The surface this nanobody covers on its target, a virion structural protein, has two main parts. One is an acidic patch where a loop meets a strand. The other is the face of a helix, offering aromatic and aliphatic side chains, together with the C-terminal tail that follows it.

Target sequence: MILRQLGSNQTELSLNNGNSIFFSYETPVAGFDAEDGFFKTETYYSKTTSRHINQYFKHVDENDINVVPDEYIVALVNHDVK

Starting nanobody: QLQLVESGGGLVQAGGSLRLSCTASGFTFRMGWFRQGPGKEREFVASISYHGGRINYADSVKGRFTISRDNAKNTLYLQMNSLKSEDTAVYYCAAIQSHKPIPPSSELAYIYWGKGTRVTVSS

Predicted starting complex, target first:
Amino acid sequence: MILRQLGSNQTELSLNNGNSIFFSYETPVAGFDAEDGFFKTETYYSKTTSRHINQYFKHVDENDINVVPDEYIVALVNHDVK
Amino acid sequence: QLQLVESGGGLVQAGGSLRLSCTASGFTFRMGWFRQGPGKEREFVASISYHGGRINYADSVKGRFTISRDNAKNTLYLQMNSLKSEDTAVYYCAAIQSHKPIPPSSELAYIYWGKGTRVTVSS
């Protein structure tokens, strides 16, 4: 598990299973699923968060990014604890 | 509580085809199909990741069955072709709402289960 500061209030968590989660401030909003590829939240949070997501994917083709509900992102961060 | 409802079961002649559906009442992450034949333990049939990047089949159905999902409709499908009498079973939809580090072919990978739909393949 590796935590990287990518910029001001921009953090990436890389897991041993090949998944990565990108946080704008404390909110998980994007990342990489080892099974299904790149993803970003369908939810609008703020102009700043949208800029962070665009920066995170500046070298990734928009057609290669799945738009997902926040429940999907939570599912990648949490093991089944409920 | 997440609800899963299967449909599409019925009686079909060997060699025929059937399409099963499973509608979820909310978000699902990984989904799968299991089946239980007469006098047998429930067994894995197929599983699919959220976007279909990872699909698994039991050896006994590979090449004949196709799993798919439509996330906009919260619906899981199983297309069953070239049906055999050995495919006679109650088919169960299974789902989990988060990642679980257990192989998707294990029943333990899933928390939510439908009541099943019966498929009978006549000779």

At the start, the binder's CDR2 loop sits against target Glu35 and Asp36, CDR1 covers the helix around target Tyr72, and CDR3 runs toward the tail. Numbering is sequential along each chain, not by an antibody scheme. All structures and binding changes here come from computation, not from laboratory measurement. Each mutant is built on and compared with the best design so far, the incumbent.

## Lys100Asn

Binder Lys100, in CDR3, only grazes target Asp80. What happens when it becomes a shorter, neutral asparagine?

Prediction: The mutant is a better predicted binder and becomes the incumbent. Asn100 merely brushes target His79, but binder Ser98 gains contact with target Asn78. The benefit may come from how the loop settles against the tail.

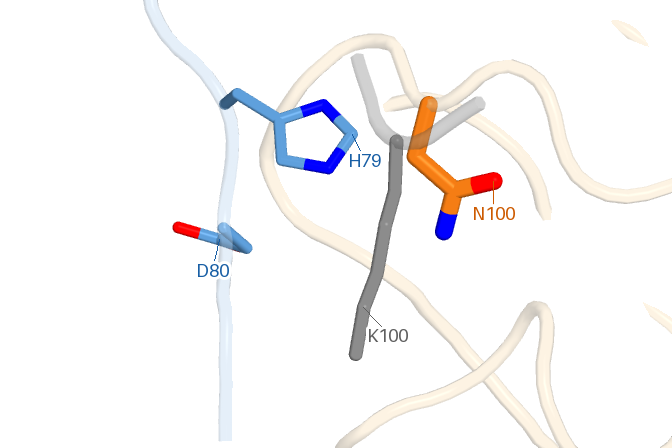
Lys100Asn near target His79 and Asp80, with the old side chain gray, the new one orange and target residues blue. Each close-up shows one of several predicted models, with close polar atoms joined by dashes; the text follows the consensus of the predictions, so the two can differ.

## His51Gln/Gly52Lys

In CDR2, His51 makes a backbone hydrogen bond to target Asp36 and rests against Asp36 and Asn66, while Gly52 just reaches Asp36. How do glutamine and lysine fare here?

Prediction: Predicted binding is sharply reduced, and the incumbent stays. No reliable pose emerges, so there are no new contacts to interpret and neither mutation can be singled out.

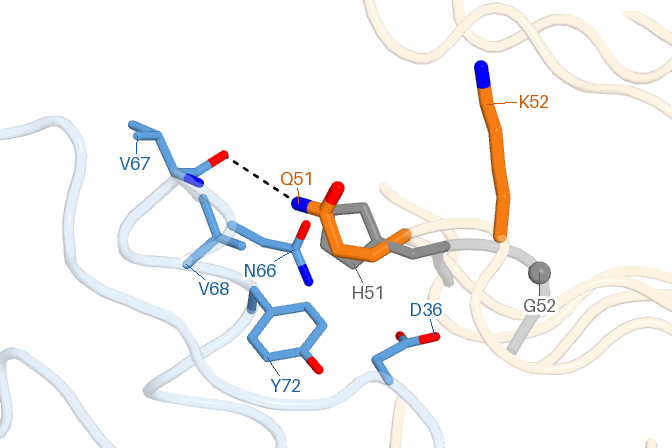
His51Gln/Gly52Lys, with target Asp36, Asn66, Val68 and Tyr72.

## His99Tyr

Binder His99 uses its backbone to hydrogen bond with target Ala75 and His79. Does a tyrosine ring make a difference?

Prediction: Predicted binding is essentially unchanged, so histidine is kept. Tyr99 preserves the bond to Ala75 and leans on His79 in place of bonding to it. Backbone contacts depend little on side chain identity, which may explain the tolerance in this setting.

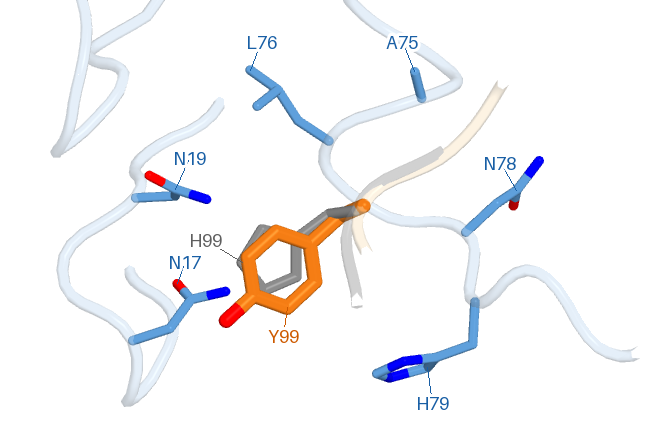
His99Tyr among target Asn17, Ala75, Leu76 and His79.

## Ser98Leu/Pro101Asp/Ile111Asp

In CDR3, Ser98 lies against target Ala75, Asn78 and His79 and hydrogen bonds to the Asp80 backbone. Binder Pro101 skims target His79, and Ile111 touches target Lys82. What do a leucine and two aspartates do?

Prediction: Together they are predicted to stabilize the complex greatly, and all three carry forward. Leu98 contacts target Ala75 and Asp80, Asp101 hydrogen bonds to target His79, and Asp111 forms a salt bridge with target Lys82, despite the like charge of Asp80 nearby. Binder His99 also gains hydrogen bonds to His79 and the Asp80 backbone. A closer polar match to the tail is a plausible cause, though the credit cannot be divided.

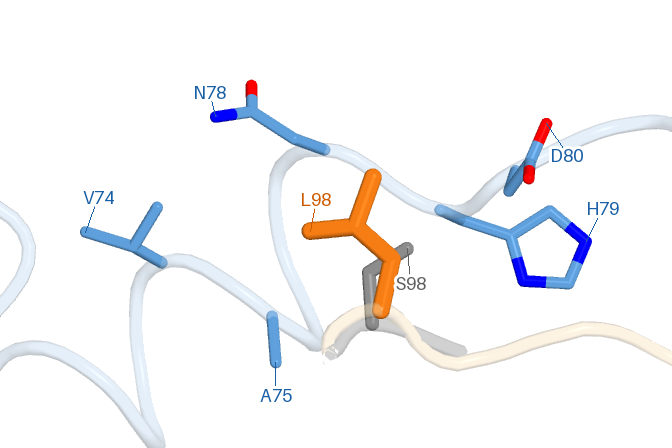
Ser98Leu beside target Ala75, Asn78, His79 and Asp80.

## His51Leu/Arg54Ser

Back in CDR2, His51 sits on target Asp36 and Asn66, and Arg54 on target Glu35. How does this patch respond to leucine and serine?

Prediction: The mutant is predicted to bind better and takes over as incumbent. Leu51 keeps the histidine's contacts, including its backbone bond, and also reaches target Val68. Ser54 still touches Glu35, while binder Leu108 loses a backbone bond to target Lys82. The added hydrophobic contact may help, but so may the serine.

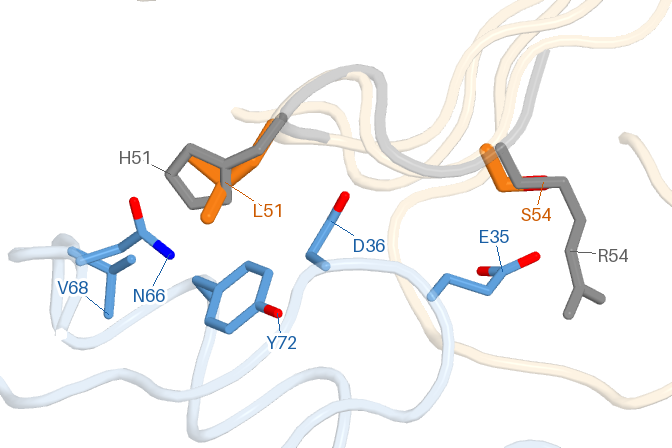
His51Leu/Arg54Ser, with target Glu35, Asp36, Asn66 and Val68.

## Gly52Leu

Binder Gly52 makes only glancing contact with target Asp36. What if it gains a leucine side chain?

Prediction: This is a far poorer predicted binder, and glycine stays. Leu52 hardly engages Asp36 either, and binder Tyr50 and Leu51 both lose their backbone bonds to it, although Leu51 now meets target Tyr72. Glycine probably permits a loop shape that aims those backbone groups at the aspartate.

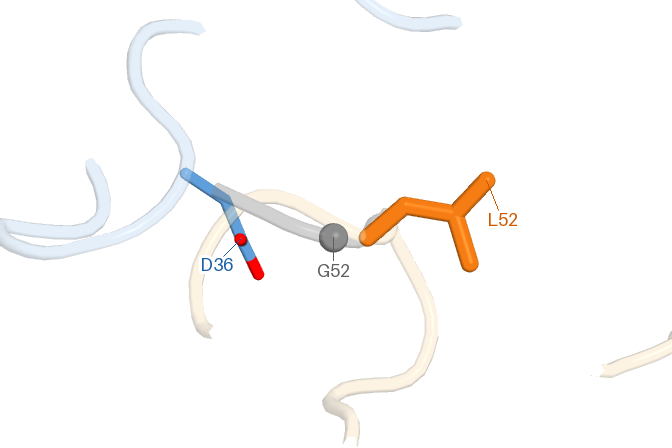
Gly52Leu next to target Asp36.

## Arg30Tyr/Ser49Tyr/Asp101Leu

Binder Arg30 forms a salt bridge with target Glu35, Ser49 hydrogen bonds to target Asp36, and Asp101 to target His79. What comes of trading these polar residues for two tyrosines and a leucine?

Prediction: The trade is predicted to destabilize the complex severely and is dropped. Tyr30 scarcely reaches Glu35, and Leu101 has no lasting partner. Tyr49 bonds to target Asp33 and presses into the acidic patch, while binder Tyr50 loses its hold on target Asp36 and Pro69. The added bulk apparently cannot replace the lost polar pairings.

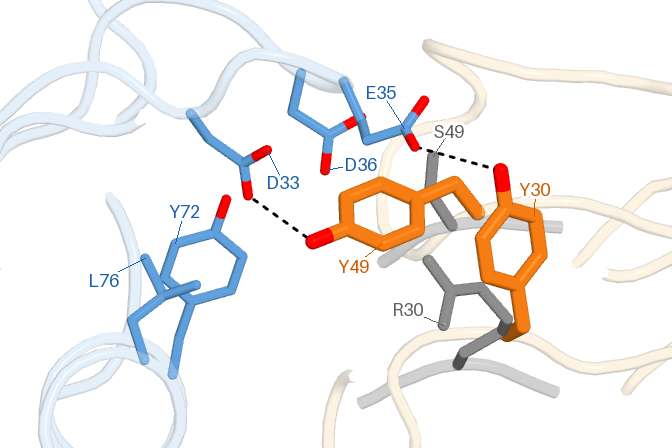
Ser49Tyr and Arg30Tyr, with target Asp33, Glu35 and Asp36.

## Leu51Ser/Gly53Arg/Leu98Tyr

Binder Leu51 and Gly53 both make backbone bonds to target Asp36, and Leu98 rests on target Ala75, Asn78 and Asp80. How do serine, arginine and tyrosine compare?

Prediction: Predicted binding falls steeply, leaving the incumbent in place. Ser51 bonds to Asp36 but gives up the leucine's packing. Arg53 loses Asp36 and reaches toward target Asn63, Asp64 and Asn66. Tyr98 contacts target Ala75 and Lys82, and binder His99 loses bonds to the tail. Both ends of the interface seem disturbed, so the cause could lie at either.

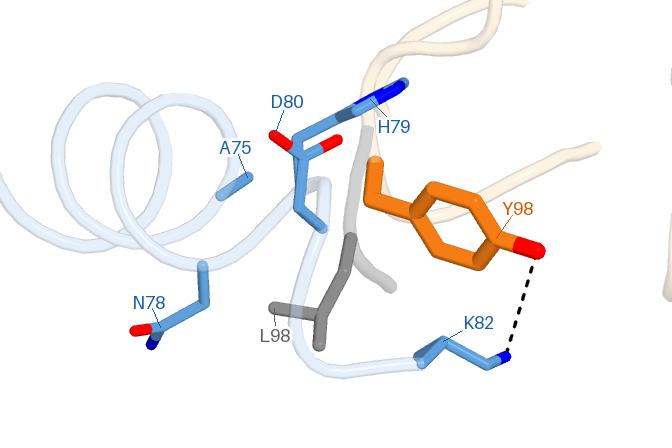
Leu98Tyr near target Ala75, Asn78, Asp80 and Lys82.

## Phe29Val/Asp101Leu

Phe29, in CDR1, covers Tyr72, Ala75 and Leu76 on the target helix, while binder Asp101 bonds to target His79. What if both become aliphatic?

Prediction: The mutant is predicted to bind much worse and is set aside. Val29 only grazes Ala75, Leu101 shifts to target Asn17, and binder His99 loses bonds to Ala75 and His79. Valine is probably too small to cover the helix, and losing the aspartate may add to the cost.

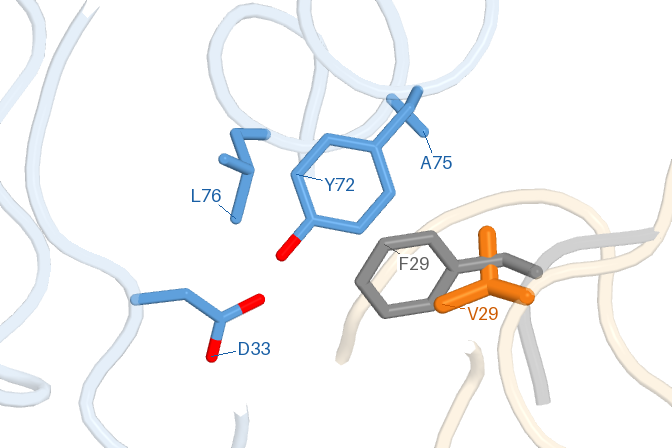
Phe29Val facing target Tyr72, Ala75 and Leu76.

## Gly53Asp

Binder Gly53 meets target Asp36 through a backbone hydrogen bond. What does an aspartate do in its place?

Prediction: It is predicted to destabilize the complex strongly, so glycine remains. The backbone bond survives, but Asp53 puts its negative charge against Asp36, making repulsion a likely contributor. Farther away, binder His99 and Asp101 each loosen their contact with target His79.

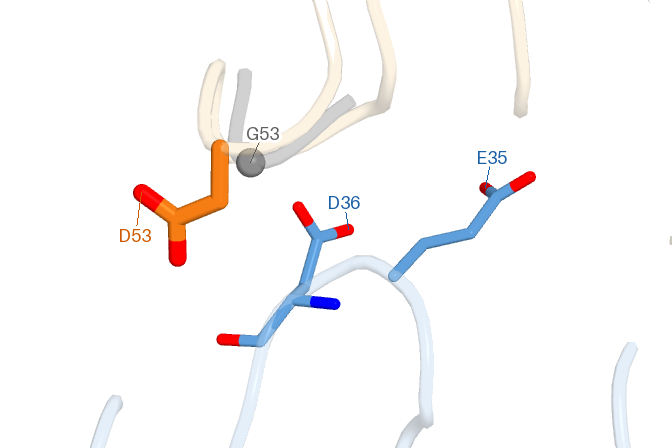
Gly53Asp beside target Glu35 and Asp36.

## Ser54Glu/Gln97Asp/Asn100Asp

Binder Ser54 touches target Glu35, Gln97 brushes target Ala75, and Asn100 now lies against target Asp80 and Lys82. What is the effect of making all three acidic?

Prediction: Predicted binding is greatly reduced, and none is kept. Glu54 and Asp97 retain their predecessors' contacts, but Asp100 only skims target His79, and binder Leu98 and His99 lose contacts with Asp80. Extra negative charge near Glu35 and Asp80 is a reasonable suspect.

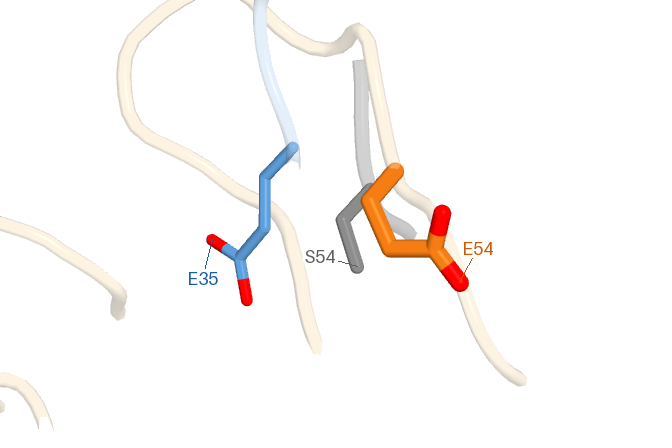
Ser54Glu next to target Glu35.

## Tyr50Val

Binder Tyr50 lays its ring against target Pro69 and Tyr72 while its backbone bonds to target Asp36. How does a compact valine do?

Prediction: The result is a much poorer predicted binder, and tyrosine stays. Val50 keeps the Asp36 bond and the Tyr72 contact but misses Pro69. Binder His99 and Asp101 also switch hydrogen bonds from target His79 to Asn17. A ring spanning both Pro69 and Tyr72 may help seat the whole nanobody.

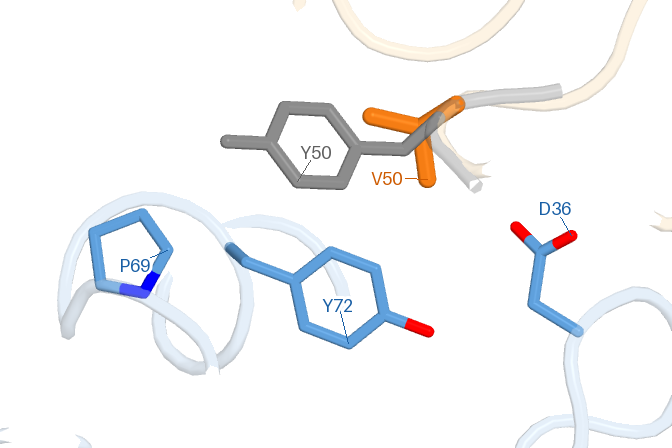
Tyr50Val, with target Asp36, Pro69 and Tyr72.

## Gly53Lys/Ala109Trp

Binder Gly53 bonds to target Asp36, whereas Ala109, in CDR3, has no consistent target contact. What follows from adding a positive charge and a large ring?

Prediction: The pair is predicted to bind far worse and is discarded. Lys53 keeps the backbone bond and adds a hydrogen bond to target Asn66, while Trp109 just reaches target Glu35. Binder Ser49 and Asp101 lose some packing. These contacts hardly explain so large a drop, but substitutions of either charge at 53 accompany losses, suggesting that glycine itself matters.

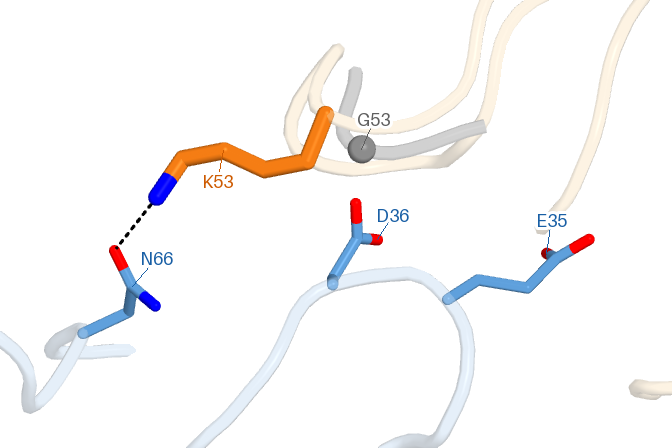
Gly53Lys near target Glu35, Asp36 and Asn66.

## Tyr50Phe/Leu51His

Binder Tyr50 covers target Pro69 and Tyr72, and Leu51 contacts target Asp36, Asn66 and Val68. What if the first loses its hydroxyl and the second returns to histidine?

Prediction: Predicted binding is reduced, and the incumbent holds. Phe50 reproduces the tyrosine's contacts, while His51 lacks the one with Val68. That hints that leucine suits this spot better than histidine, although a role for the hydroxyl is not excluded.

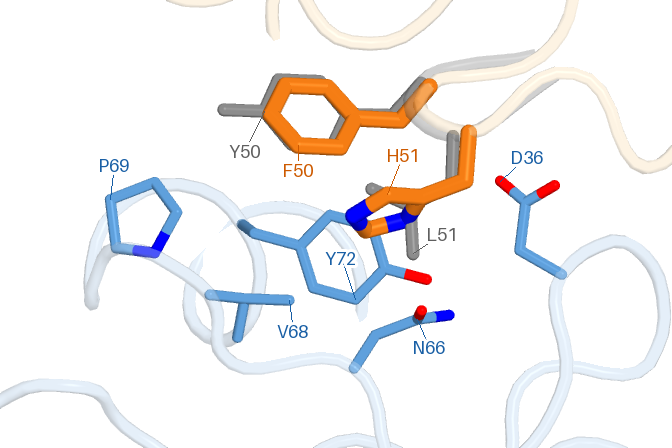
Tyr50Phe/Leu51His, with target Asp36, Val68, Pro69 and Tyr72.

## Phe29Tyr/Leu51Val/Asn100Thr

Binder Phe29 sits on the target helix, Leu51 reaches target Val68, and Asn100 touches target Asp80 and Lys82. How do three conservative swaps add up?

Prediction: Predicted binding stays about level, and the incumbent is retained. Tyr29 keeps the helix contacts and bonds to target Asp33. Val51 misses Val68, Thr100 only brushes the tail, and binder Leu108 regains its backbone bond to Lys82. Small gains and losses may cancel, and the Val68 contact appears dispensable in this combination.

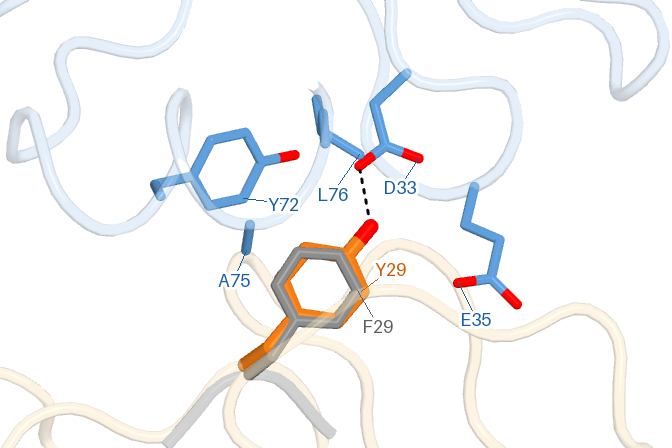
Phe29Tyr among target Asp33, Tyr72, Ala75 and Leu76.

## His99Tyr/Leu108Tyr

Binder His99 now pairs its backbone with target Ala75 and Asp80, and bonds to target His79 through both backbone and side chain. Binder Leu108 lightly touches target Lys82. What do two tyrosines change?

Prediction: The mutant is a poorer predicted binder and is not adopted. Tyr99 keeps the backbone pairing but exchanges its His79 bonds for one to target Asn17, and Tyr108 remains peripheral. Histidine may matter more now that its side chain bonds to the tail, though Tyr108 could also contribute.

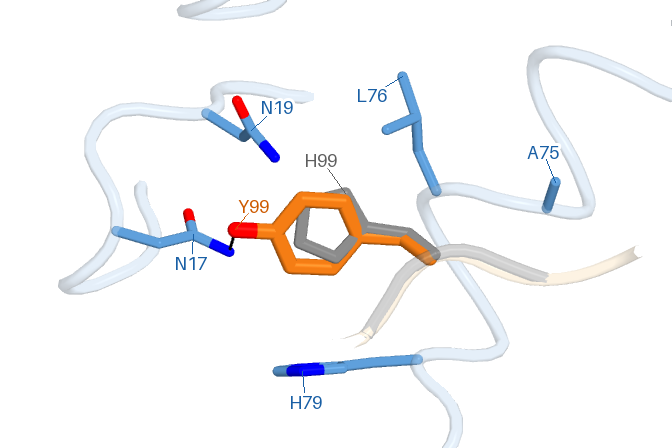
His99Tyr, with target Asn17, Ala75, Leu76 and His79.

## Ser54Asn/His99Tyr

Binder Ser54 rests on target Glu35, and His99 bonds to target His79. How does tyrosine at 99 behave alongside asparagine at 54?

Prediction: This combination is predicted to bind worse, so neither carries forward. Asn54 still touches Glu35. Tyr99 again bonds to target Asn17 in place of His79, and binder Asp101 loses its packing against His79. The repeated pattern points to a weakened network around that target histidine.

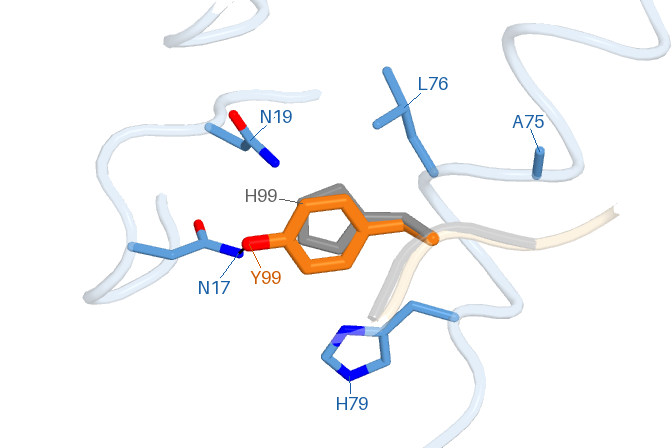
His99Tyr near target Asn17, Asn19, Leu76 and His79.

## Phe27Lys/His99Tyr

Phe27, in CDR1, lies against target Glu71 and Tyr72, while binder His99 holds the helix end and tail. What happens with lysine and tyrosine in these places?

Prediction: A large predicted destabilization leaves the incumbent standing. Lys27 finds no stable partner, not even Glu71. Tyr99 bonds to target Asp33 and loses its backbone pairing with target Ala75 and Asp80, and binder Tyr50 and Leu98 shed contacts too. Removing a ring from the helix probably compounds any cost of Tyr99.

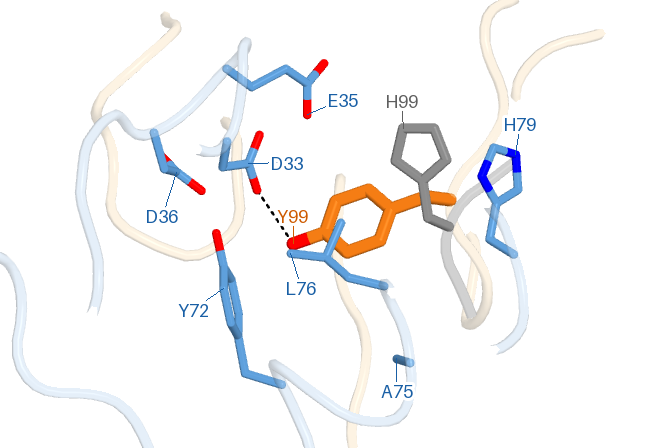
His99Tyr, with target Asp33, Ala75, Leu76 and His79.

## Phe29Tyr/Leu98Tyr/His99Tyr

Binder Phe29 covers the target helix, Leu98 touches target Ala75, Asn78 and Asp80, and His99 bonds to target His79. What if all three become tyrosine?

Prediction: Predicted binding is reduced, and the mutant is passed over. Tyr29 adds a bond to target Asp33, but Tyr98 misses Asp80 and Tyr99 leaves His79 for target Asn17. A looser grip on the tail is the likeliest explanation.

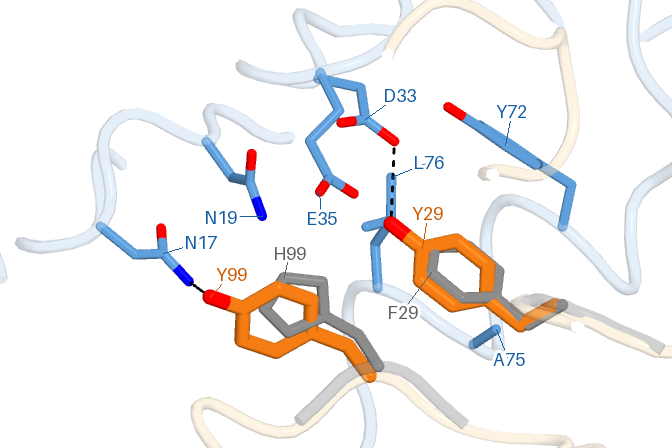
His99Tyr and Phe29Tyr, with target Asn17, Asp33, Tyr72 and Leu76.

## The design and its target

The best design is Lys100Asn/Ser98Leu/Pro101Asp/Ile111Asp/His51Leu/Arg54Ser. It is a far better predicted binder than the start, with a confidently modelled interface.

Final sequence: QLQLVESGGGLVQAGGSLRLSCTASGFTFRMGWFRQGPGKEREFVASISYLGGSINYADSVKGRFTISRDNAKNTLYLQMNSLKSEDTAVYYCAAIQLHNDIPPSSELAYDYWGKGTRVTVSS

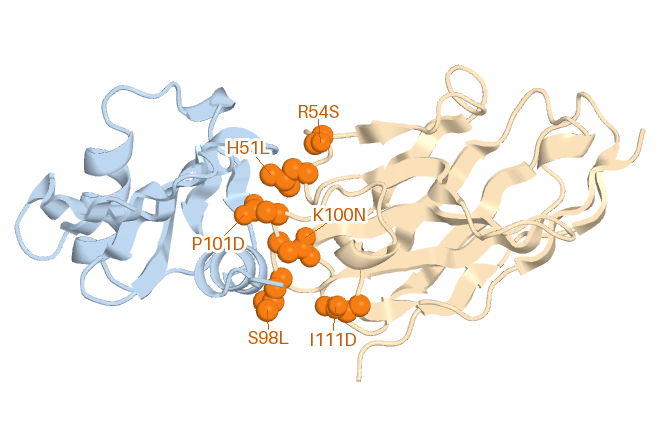
The final complex, with the target pale blue, the binder pale orange and side chains that differ from the start as orange spheres.

On the target helix and neighbouring Pro69, the predictions favor aromatic rings at binder positions 27, 29 and 50, with the most direct evidence at 50. At the acidic patch, they favor a CDR2 that presents its backbone to target Asp36, with glycine at 52 and 53, serine at 49 and 54, and an aliphatic residue such as leucine at 51. Binder Arg30 supplies the countercharge to target Glu35.

Along the tail, they favor binder Leu98 for packing, a neutral Asn100, His99 and Asp101 for hydrogen bonds to target His79, and Asp111 opposite target Lys82. Several of these were tested only in combination.

The changes to avoid, by these predictions, are replacing either CDR2 glycine, removing the rings over the helix, and adding acidic residues beside target Glu35 and Asp36. A new hydrogen bond is no guarantee of better predicted binding, especially when it displaces an existing one to target Asp36 or His79.